The target is a MarR family protein from Lactobacillales: MSNLTQEWLNRTREQKKNLELLETRLIEESNITLNEYYVLYFLNISEEKEMRLNDLQLEIGLSQSAMSRMISRMENKNCSLIERHCCMTDRRGIYIGITKSGFLKLKSSQKIVDSIVRKFLN

The starting design is an 89-residue minibinder: PSAADRRTAADHRSDLAELGPDEDPMDYVLWYKRYQAREIRRLAERLLGADPEERARQVGRATAQARRDFALLIRVLPESVKERARALQ

This is the structural model for those sequences.
Amino acid sequence: MSNLTQEWLNRTREQKKNLELLETRLIEESNITLNEYYVLYFLNISEEKEMRLNDLQLEIGLSQSAMSRMISRMENKNCSLIERHCCMTDRRGIYIGITKSGFLKLKSSQKIVDSIVRKFLN
Amino acid sequence: PSAADRRTAADHRSDLAELGPDEDPMDYVLWYKRYQAREIRRLAERLLGADPEERARQVGRATAQARRDFALLIRVLPESVKERARALQ
Repeated sequence: MSNLTQEWLNRTREQKKNLELLETRLIEESNITLNEYYVLYFLNISEEKEMRLNDLQLEIGLSQSAMSRMISRMENKNCSLIERHCCMTDRRGIYIGITKSGFLKLKSSQKIVDSIVRKFLN
Repeated sequence: PSAADRRTAADHRSDLAELGPDEDPMDYVLWYKRYQAREIRRLAERLLGADPEERARQVGRATAQARRDFALLIRVLPESVKERARALQ
């Protein structure tokens, strides 16, 4: 192993190329971005099928402004993929929940993601 | 069967068809059961300020409706998963 910088560059270039391919295919075939897919994924694996917005933001890793724009876009699809809910017993929390349309979108998108990611992990 | 029952059954058939033949229908069933539980909990929370007897009546009606809707889902499921779904009633 003669050059750690070159190994790092090779790995990060490959990862960047793979992410770009995945997102392009996901947008073309499913009309959602990779971050939108992650939102649906995290909501669905949560026990209550909803998460506090701040917790969801931490999982996704976006700035507050980018998260807000994405959540608004996901709510404004022809069939809303998510919905927000202010819990009456927790006045500090806004919760984001996955809808029926969101669940169905997740399942169809997951087929696309799985088919592509399988190629990256061989 | 009522017009509402026919619409509910048709909605489930449409959802299962959109899910596709490669997906396990029990994934939809488990999601739907949890979705129903969430909606009932949210109703009860919205009614915390209401008269307790009125809240109990509304939550009871929603629970009965959810039970009927789930029974309609079971009727349209593939035979291979009906018995597992009945265990969730």

The site has two main parts. A target helix presents Phe103 and Leu104 among Lys100, Lys107 and Lys111, while neighboring strands and loops carry Glu47, Glu48, Glu50 and Glu83, alongside Lys49 and His85. The binder meets this surface with its first two helices and the loop between them. All structures and binding outcomes here are computed rather than measured.

## Positions 41 and 45

On the binder's second helix, Arg41 forms a salt bridge with target Glu50, while Glu45 only grazes the region around target His85. What happens with methionine in place of Arg41 and arginine in place of Glu45?

Result: Predicted affinity falls far below that of the start, and no reliable binding pose emerges. Losing the salt bridge may contribute, but the two mutations cannot be separated.

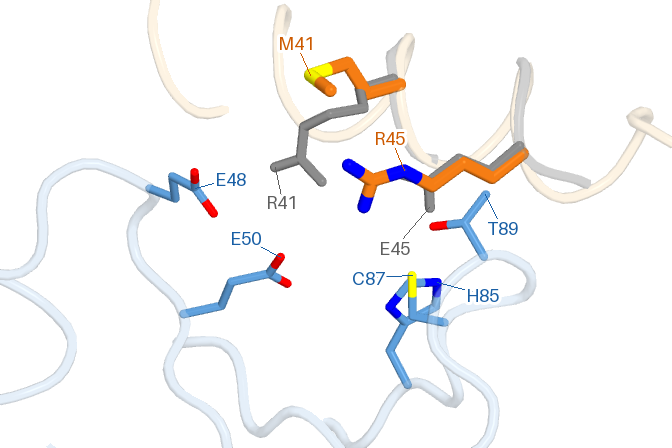
Methionine in place of Arg41 and arginine in place of Glu45, overlaid on the earlier pose, with old side chains gray, new ones orange, and target residues including Glu50 and His85 blue. Each close-up shows one of several predicted models, with close polar atoms joined by dashes; a bond that most other predictions lack is treated as absent in the text.

## Position 41

What if the binder's only mutation is aspartate in place of Arg41, the partner of target Glu50?

Result: The calculation strongly disfavors it and cannot place the binder with confidence. An acid facing target Glu48 and Glu50 probably turns attraction into repulsion.

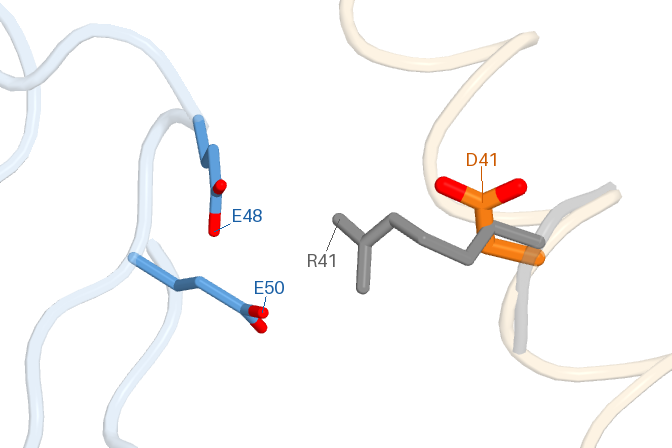
Aspartate in place of Arg41, overlaid on the earlier pose beside target Glu48 and Glu50.

## Position 18

Glu18, on the binder's first helix, rests against target Leu104. How does tryptophan in place of Glu18 fare?

Result: Predicted affinity decreases sharply, with no dependable pose. Although leucine is a hydrophobic neighbor, the large indole ring may not fit beside it.

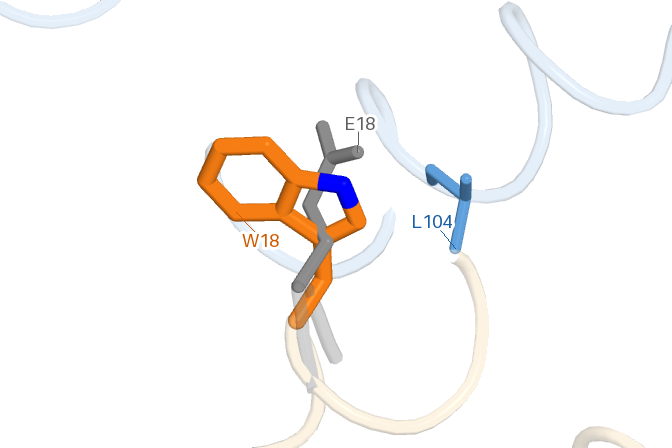
Tryptophan in place of Glu18, overlaid on the earlier pose beside target Leu104.

## Position 34

The binder's Arg34, on the second helix, makes a salt bridge with target Glu47 and lies against Lys49. What does glycine in place of Arg34 do?

Result: Predicted affinity increases greatly, making this the best design so far. Glycine hardly touches the target, but binder Leu19 and Asp27 now reach target Phe103, and binder Ala37 meets target Glu48. Removing a long, positive side chain beside a lysine may let the helices settle closer.

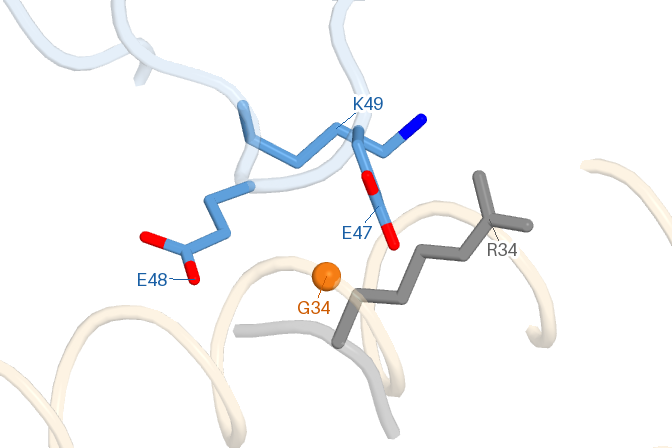
Glycine in place of Arg34, near target Glu47, Glu48 and Lys49.

## Positions 28 and 30

Earlier in that helix, binder Tyr28 contacts target Phe103, and binder Leu30 brushes target Lys49. What about phenylalanine in place of Tyr28 and valine in place of Leu30?

Result: The pair is disfavored relative to the Gly34 design. Both positions keep their contacts, so these do not explain the decrease. Valine's low preference for helices is one possibility.

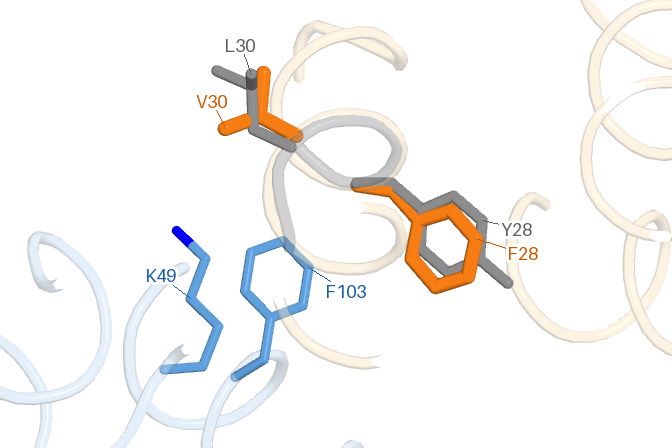
Phenylalanine in place of Tyr28 and valine in place of Leu30, with target Lys49 and Phe103.

## Position 38

From the second helix, binder Arg38 hydrogen-bonds to the backbone of target Lys49 and Ile98, forms a salt bridge with Glu83, and touches Glu48 and Glu50. How does tyrosine in place of Arg38 compare?

Result: Predicted affinity drops steeply. Tyrosine touches target Glu50 and His85 and hydrogen-bonds to Glu83, but the backbone bonds and salt bridge are gone. A neutral ring seems a poor substitute for arginine's charge and multiple hydrogen-bond donors.

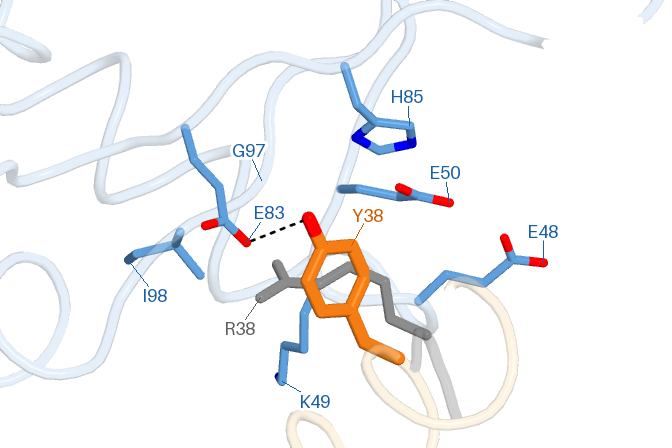
Tyrosine in place of Arg38, among target Lys49, Glu50, Glu83, His85 and Ile98.

## Position 41

In the best design so far, binder Arg41 pairs with both Glu48 and Glu50 of the target. What follows from tyrosine in place of Arg41?

Result: This variant is strongly disfavored by the calculation. Tyrosine lies against target His85 instead, and contacts rearrange as far away as binder Glu23. The two lost salt bridges probably help hold the binder in position.

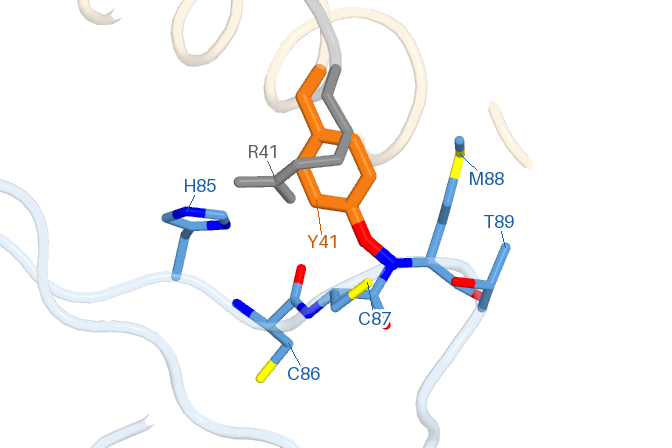
Tyrosine in place of Arg41, with the old binder overlaid on the new pose near target His85 through Thr89.

## Positions 19 and 45

Leu19, on the binder's first helix, nestles against target Phe103, Leu104 and Lys107, while binder Glu45 now hydrogen-bonds to target His85. What is the effect of asparagine in place of Leu19 and aspartate in place of Glu45?

Result: Predicted affinity decreases. Asn19 makes only glancing contact, and Asp45 trades the hydrogen bond for contact with target Thr89. Either lost hydrophobic packing or the shorter acid could be responsible.

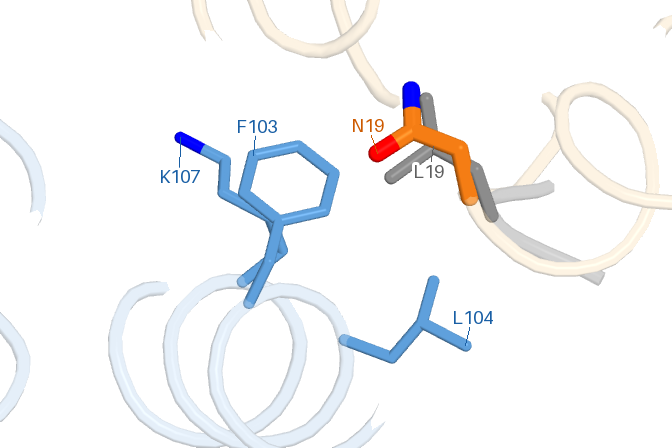
Asparagine in place of Leu19, facing target Phe103, Leu104 and Lys107.

## Position 38

Binder Arg38 engages both the target backbone and target Glu83. What happens with glutamate in place of Arg38?

Result: A large decrease in predicted affinity follows, and the pose becomes uncertain. Glutamate cannot donate arginine's hydrogen bonds and is probably repelled by target Glu50 and Glu83.

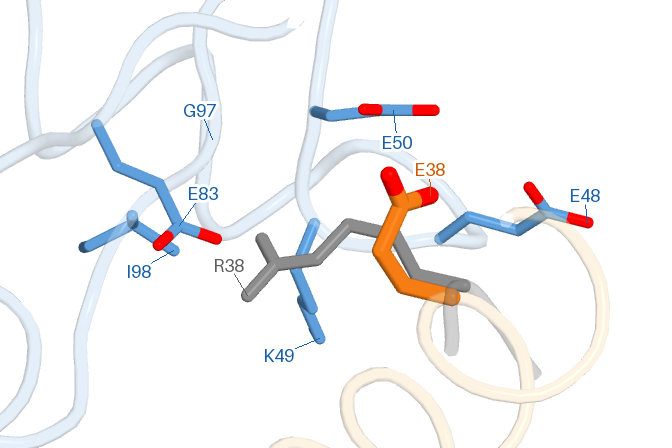
Glutamate in place of Arg38, overlaid on the earlier pose near target Lys49, Glu50, Glu83 and Ile98.

## Position 42

One helical turn along, binder Arg42 forms salt bridges with target Glu50 and Glu83 and leans on His85. How does histidine in place of Arg42 fare?

Result: The calculation favors it, and His42 is carried forward with Gly34. Histidine hydrogen-bonds to target Glu50 and stays against His85, while binder Arg38 gains contact with target Gly97. The compact ring may give Arg38 more room, though the contacts do not clearly explain why this outweighs two salt bridges.

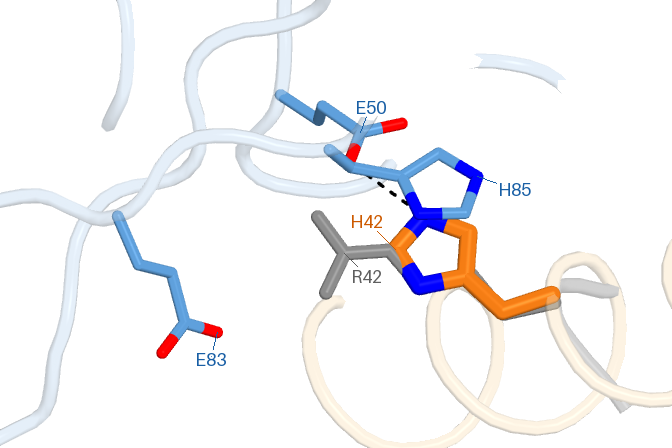
Histidine in place of Arg42, with target Glu50, Glu83 and His85.

## Position 42

With binder His42 now touching target Glu50 and His85, what does serine in place of His42 do?

Result: Predicted affinity decreases greatly. Serine makes no lasting contact, and binder Glu45 loses its hydrogen bond to target His85. Serine is probably too short to span a gap that histidine and arginine both cross.

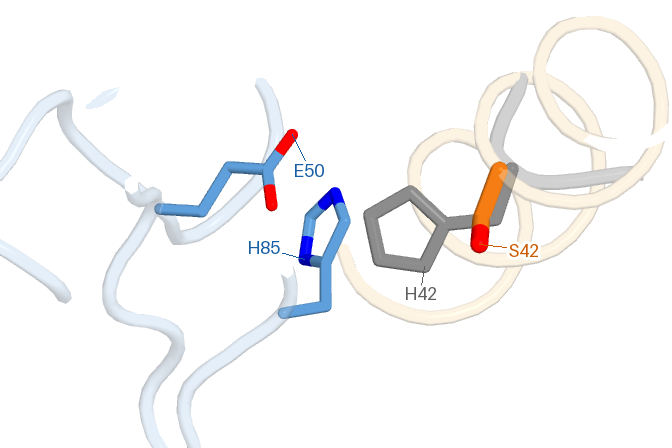
Serine in place of His42, with target Glu50 and His85.

## Positions 19 and 41

Binder Leu19 contacts target Phe103, Leu104 and Lys107, and binder Arg41 bridges target Glu48 and Glu50. What about methionine in place of Leu19 and leucine in place of Arg41?

Result: The combination is heavily disfavored. Met19 retains only target Phe103, and Leu41 touches target Glu48 without either salt bridge. The lost charge is a likely cause, given the other variants at 41, but methionine may contribute too.

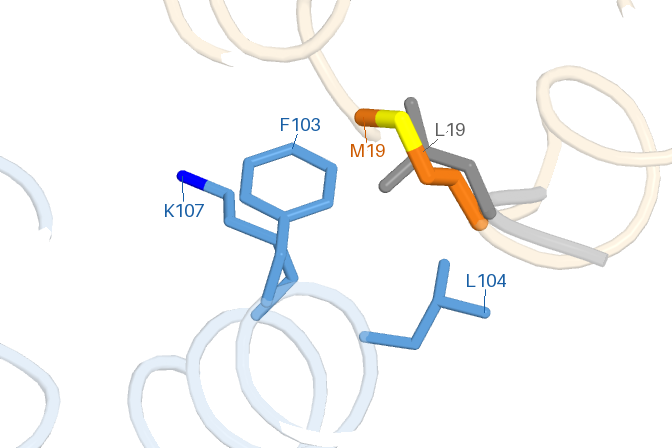
Methionine in place of Leu19, beside target Phe103, Leu104 and Lys107.

## Position 31

Trp31, on the binder's second helix, sits against target Lys49, Thr99, Lys100 and Phe103. How does serine in place of Trp31 compare?

Result: Predicted affinity falls sharply, and no convincing complex forms. A small hydroxyl side chain presumably leaves empty the space that the broad ring fills.

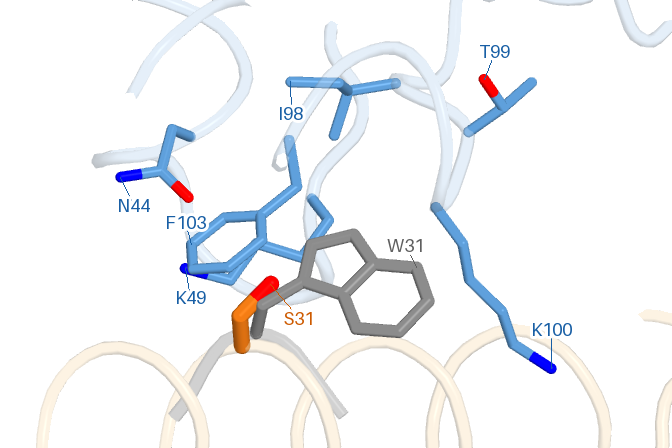
Serine in place of Trp31, with target Lys49, Thr99, Lys100 and Phe103.

## Positions 15 and 18

On the binder's first helix, Asp15 forms a salt bridge with target Lys100, and Glu18 touches target Leu104. What comes of threonine in place of Asp15 and glutamine in place of Glu18?

Result: Predicted affinity increases, and both mutations join the best design so far. Thr15 hydrogen-bonds to target Lys100 and touches both it and Leu104, while Gln18 keeps its Leu104 contact. Neutral side chains may suit that leucine better than acids, though neither mutation can be credited alone.

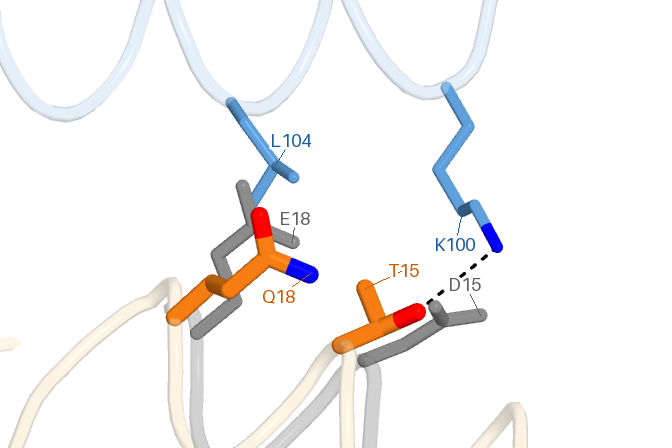
Threonine in place of Asp15 and glutamine in place of Glu18, with target Lys100 and Leu104.

## Positions 23 and 38

Glu23, in the binder's loop, pairs with target Lys107 and touches Lys111, while binder Arg38 still holds the target backbone and Glu83. What happens with lysine in place of Glu23 and glutamate in place of Arg38?

Result: The calculation strongly disfavors the pair. Lys23 touches target Lys107 without a salt bridge. Glu38 hydrogen-bonds to target His85 but sits near Glu50 and Glu83, where repulsion is likely. Glu38 alone is strongly disfavored in an earlier design, so it may suffice to explain this loss.

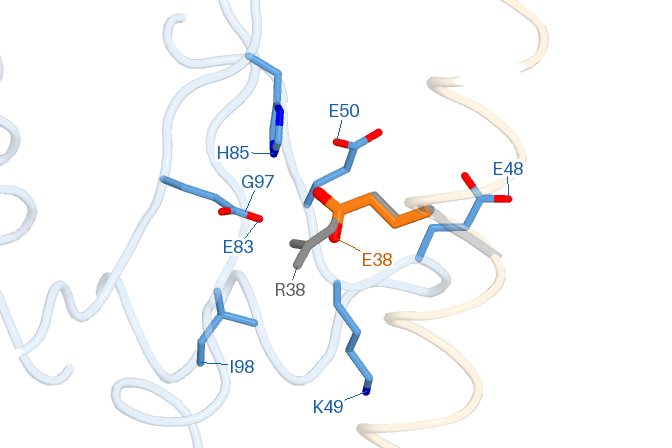
Glutamate in place of Arg38, among target Glu50, Glu83 and His85.

## Position 30

Binder Leu30 only skims target Lys49. What does tyrosine in place of Leu30 do?

Result: Predicted affinity is essentially unchanged, and leucine stays. Tyrosine makes the same marginal contact, suggesting a position at the edge of the interface.

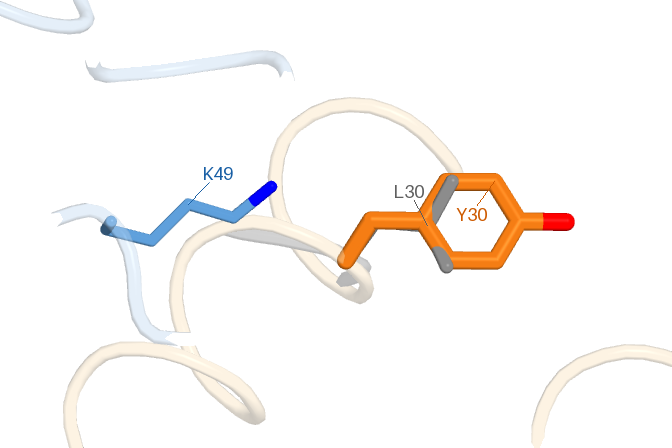
Tyrosine in place of Leu30, near target Lys49.

## Position 39

Glu39, on the binder's second helix, lies close to another acid, target Glu83. How does arginine in place of Glu39 fare?

Result: The calculation shows no clear preference, so glutamate remains. The like-charge pairing disappears, but arginine finds no steady partner. Any repulsion here probably costs little.

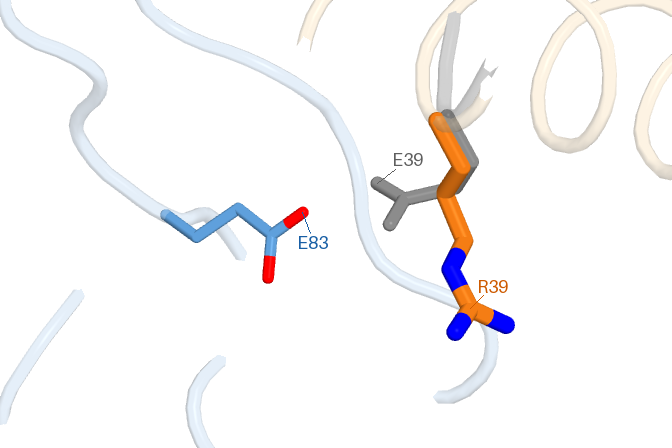
Arginine in place of Glu39, near target Glu83.

## Positions 23 and 42

Binder Glu23 pairs with target Lys107, and binder His42 contacts target Glu50 and His85. What about aspartate in place of Glu23 and arginine in place of His42?

Result: Predicted affinity holds about level, and neither mutation is kept. Asp23 shifts the salt bridge to target Lys111. Arg42 regains its bridges to target Glu50 and Glu83, but binder Arg38 loses target Gly97 and binder Glu45 loses its bond to target His85. These gains and losses may cancel.

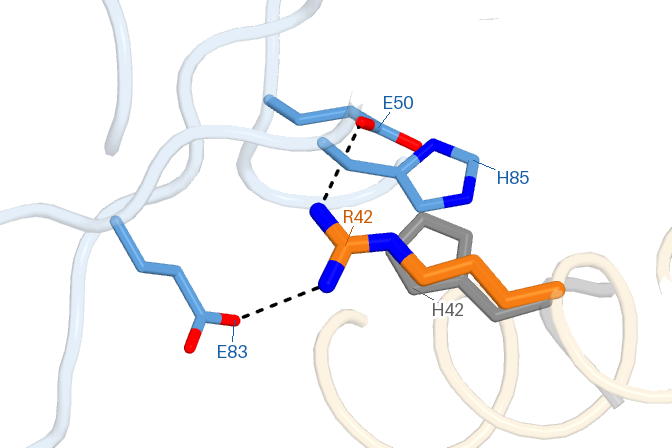
Arginine in place of His42, with target Glu50, Glu83 and His85.

## Position 31

Binder Trp31 still lies against target Lys49, Thr99, Lys100 and Phe103. With two lysines nearby, what does glutamate in place of Trp31 do?

Result: Predicted affinity decreases greatly, leaving no trustworthy pose. Together with the serine variant, this suggests that the spot needs a large nonpolar surface, which an opposite charge cannot replace.

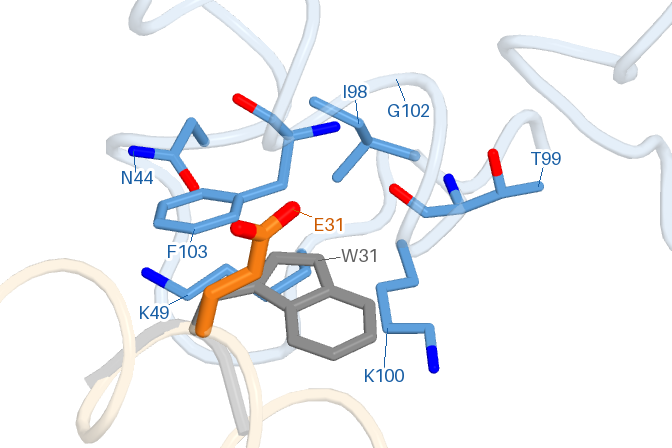
Glutamate in place of Trp31, overlaid on the earlier pose near target Lys49, Thr99, Lys100 and Phe103.

## What this target wants

The best design overall has threonine in place of Asp15, glutamine in place of Glu18, glycine in place of Arg34 and histidine in place of Arg42. Its interface is modelled with confidence, and its predicted affinity is far above that of the start.

Its sequence is: PSAADRRTAADHRSTLAQLGPDEDPMDYVLWYKGYQAREIRHLAERLLGADPEERARQVGRATAQARRDFALLIRVLPESVKERARALQ

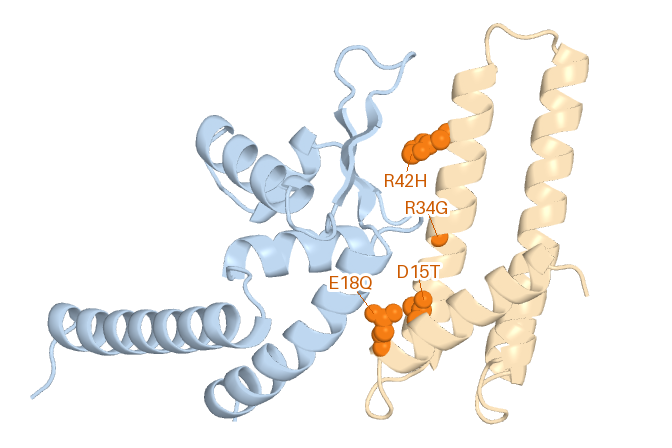
The final complex, with the target pale blue, the binder pale orange and side chains that differ from the start as orange spheres.

The predictions favor a binder built around Trp31, Arg38 and Arg41. The tryptophan supplies a broad aromatic surface beside target Phe103. The arginines meet the target's acidic patch, with Arg38 also bonding to the target backbone. Binder Leu19 and Tyr28 extend the hydrophobic contact, and binder Glu23 and Asp27 pair with target Lys107, though no variant isolates their contributions.

Around this core, the calculation prefers glycine to arginine at binder position 34, a side chain at 42 that reaches target Glu50 and His85, such as histidine, and the neutral pair Thr15 and Gln18 beside target Leu104. Tyrosine at 30 and arginine at 39 make little difference. The predictions argue against acids or tyrosine at 38 and 41, serine or glutamate at 31, serine at 42, and the bulk of tryptophan at 18.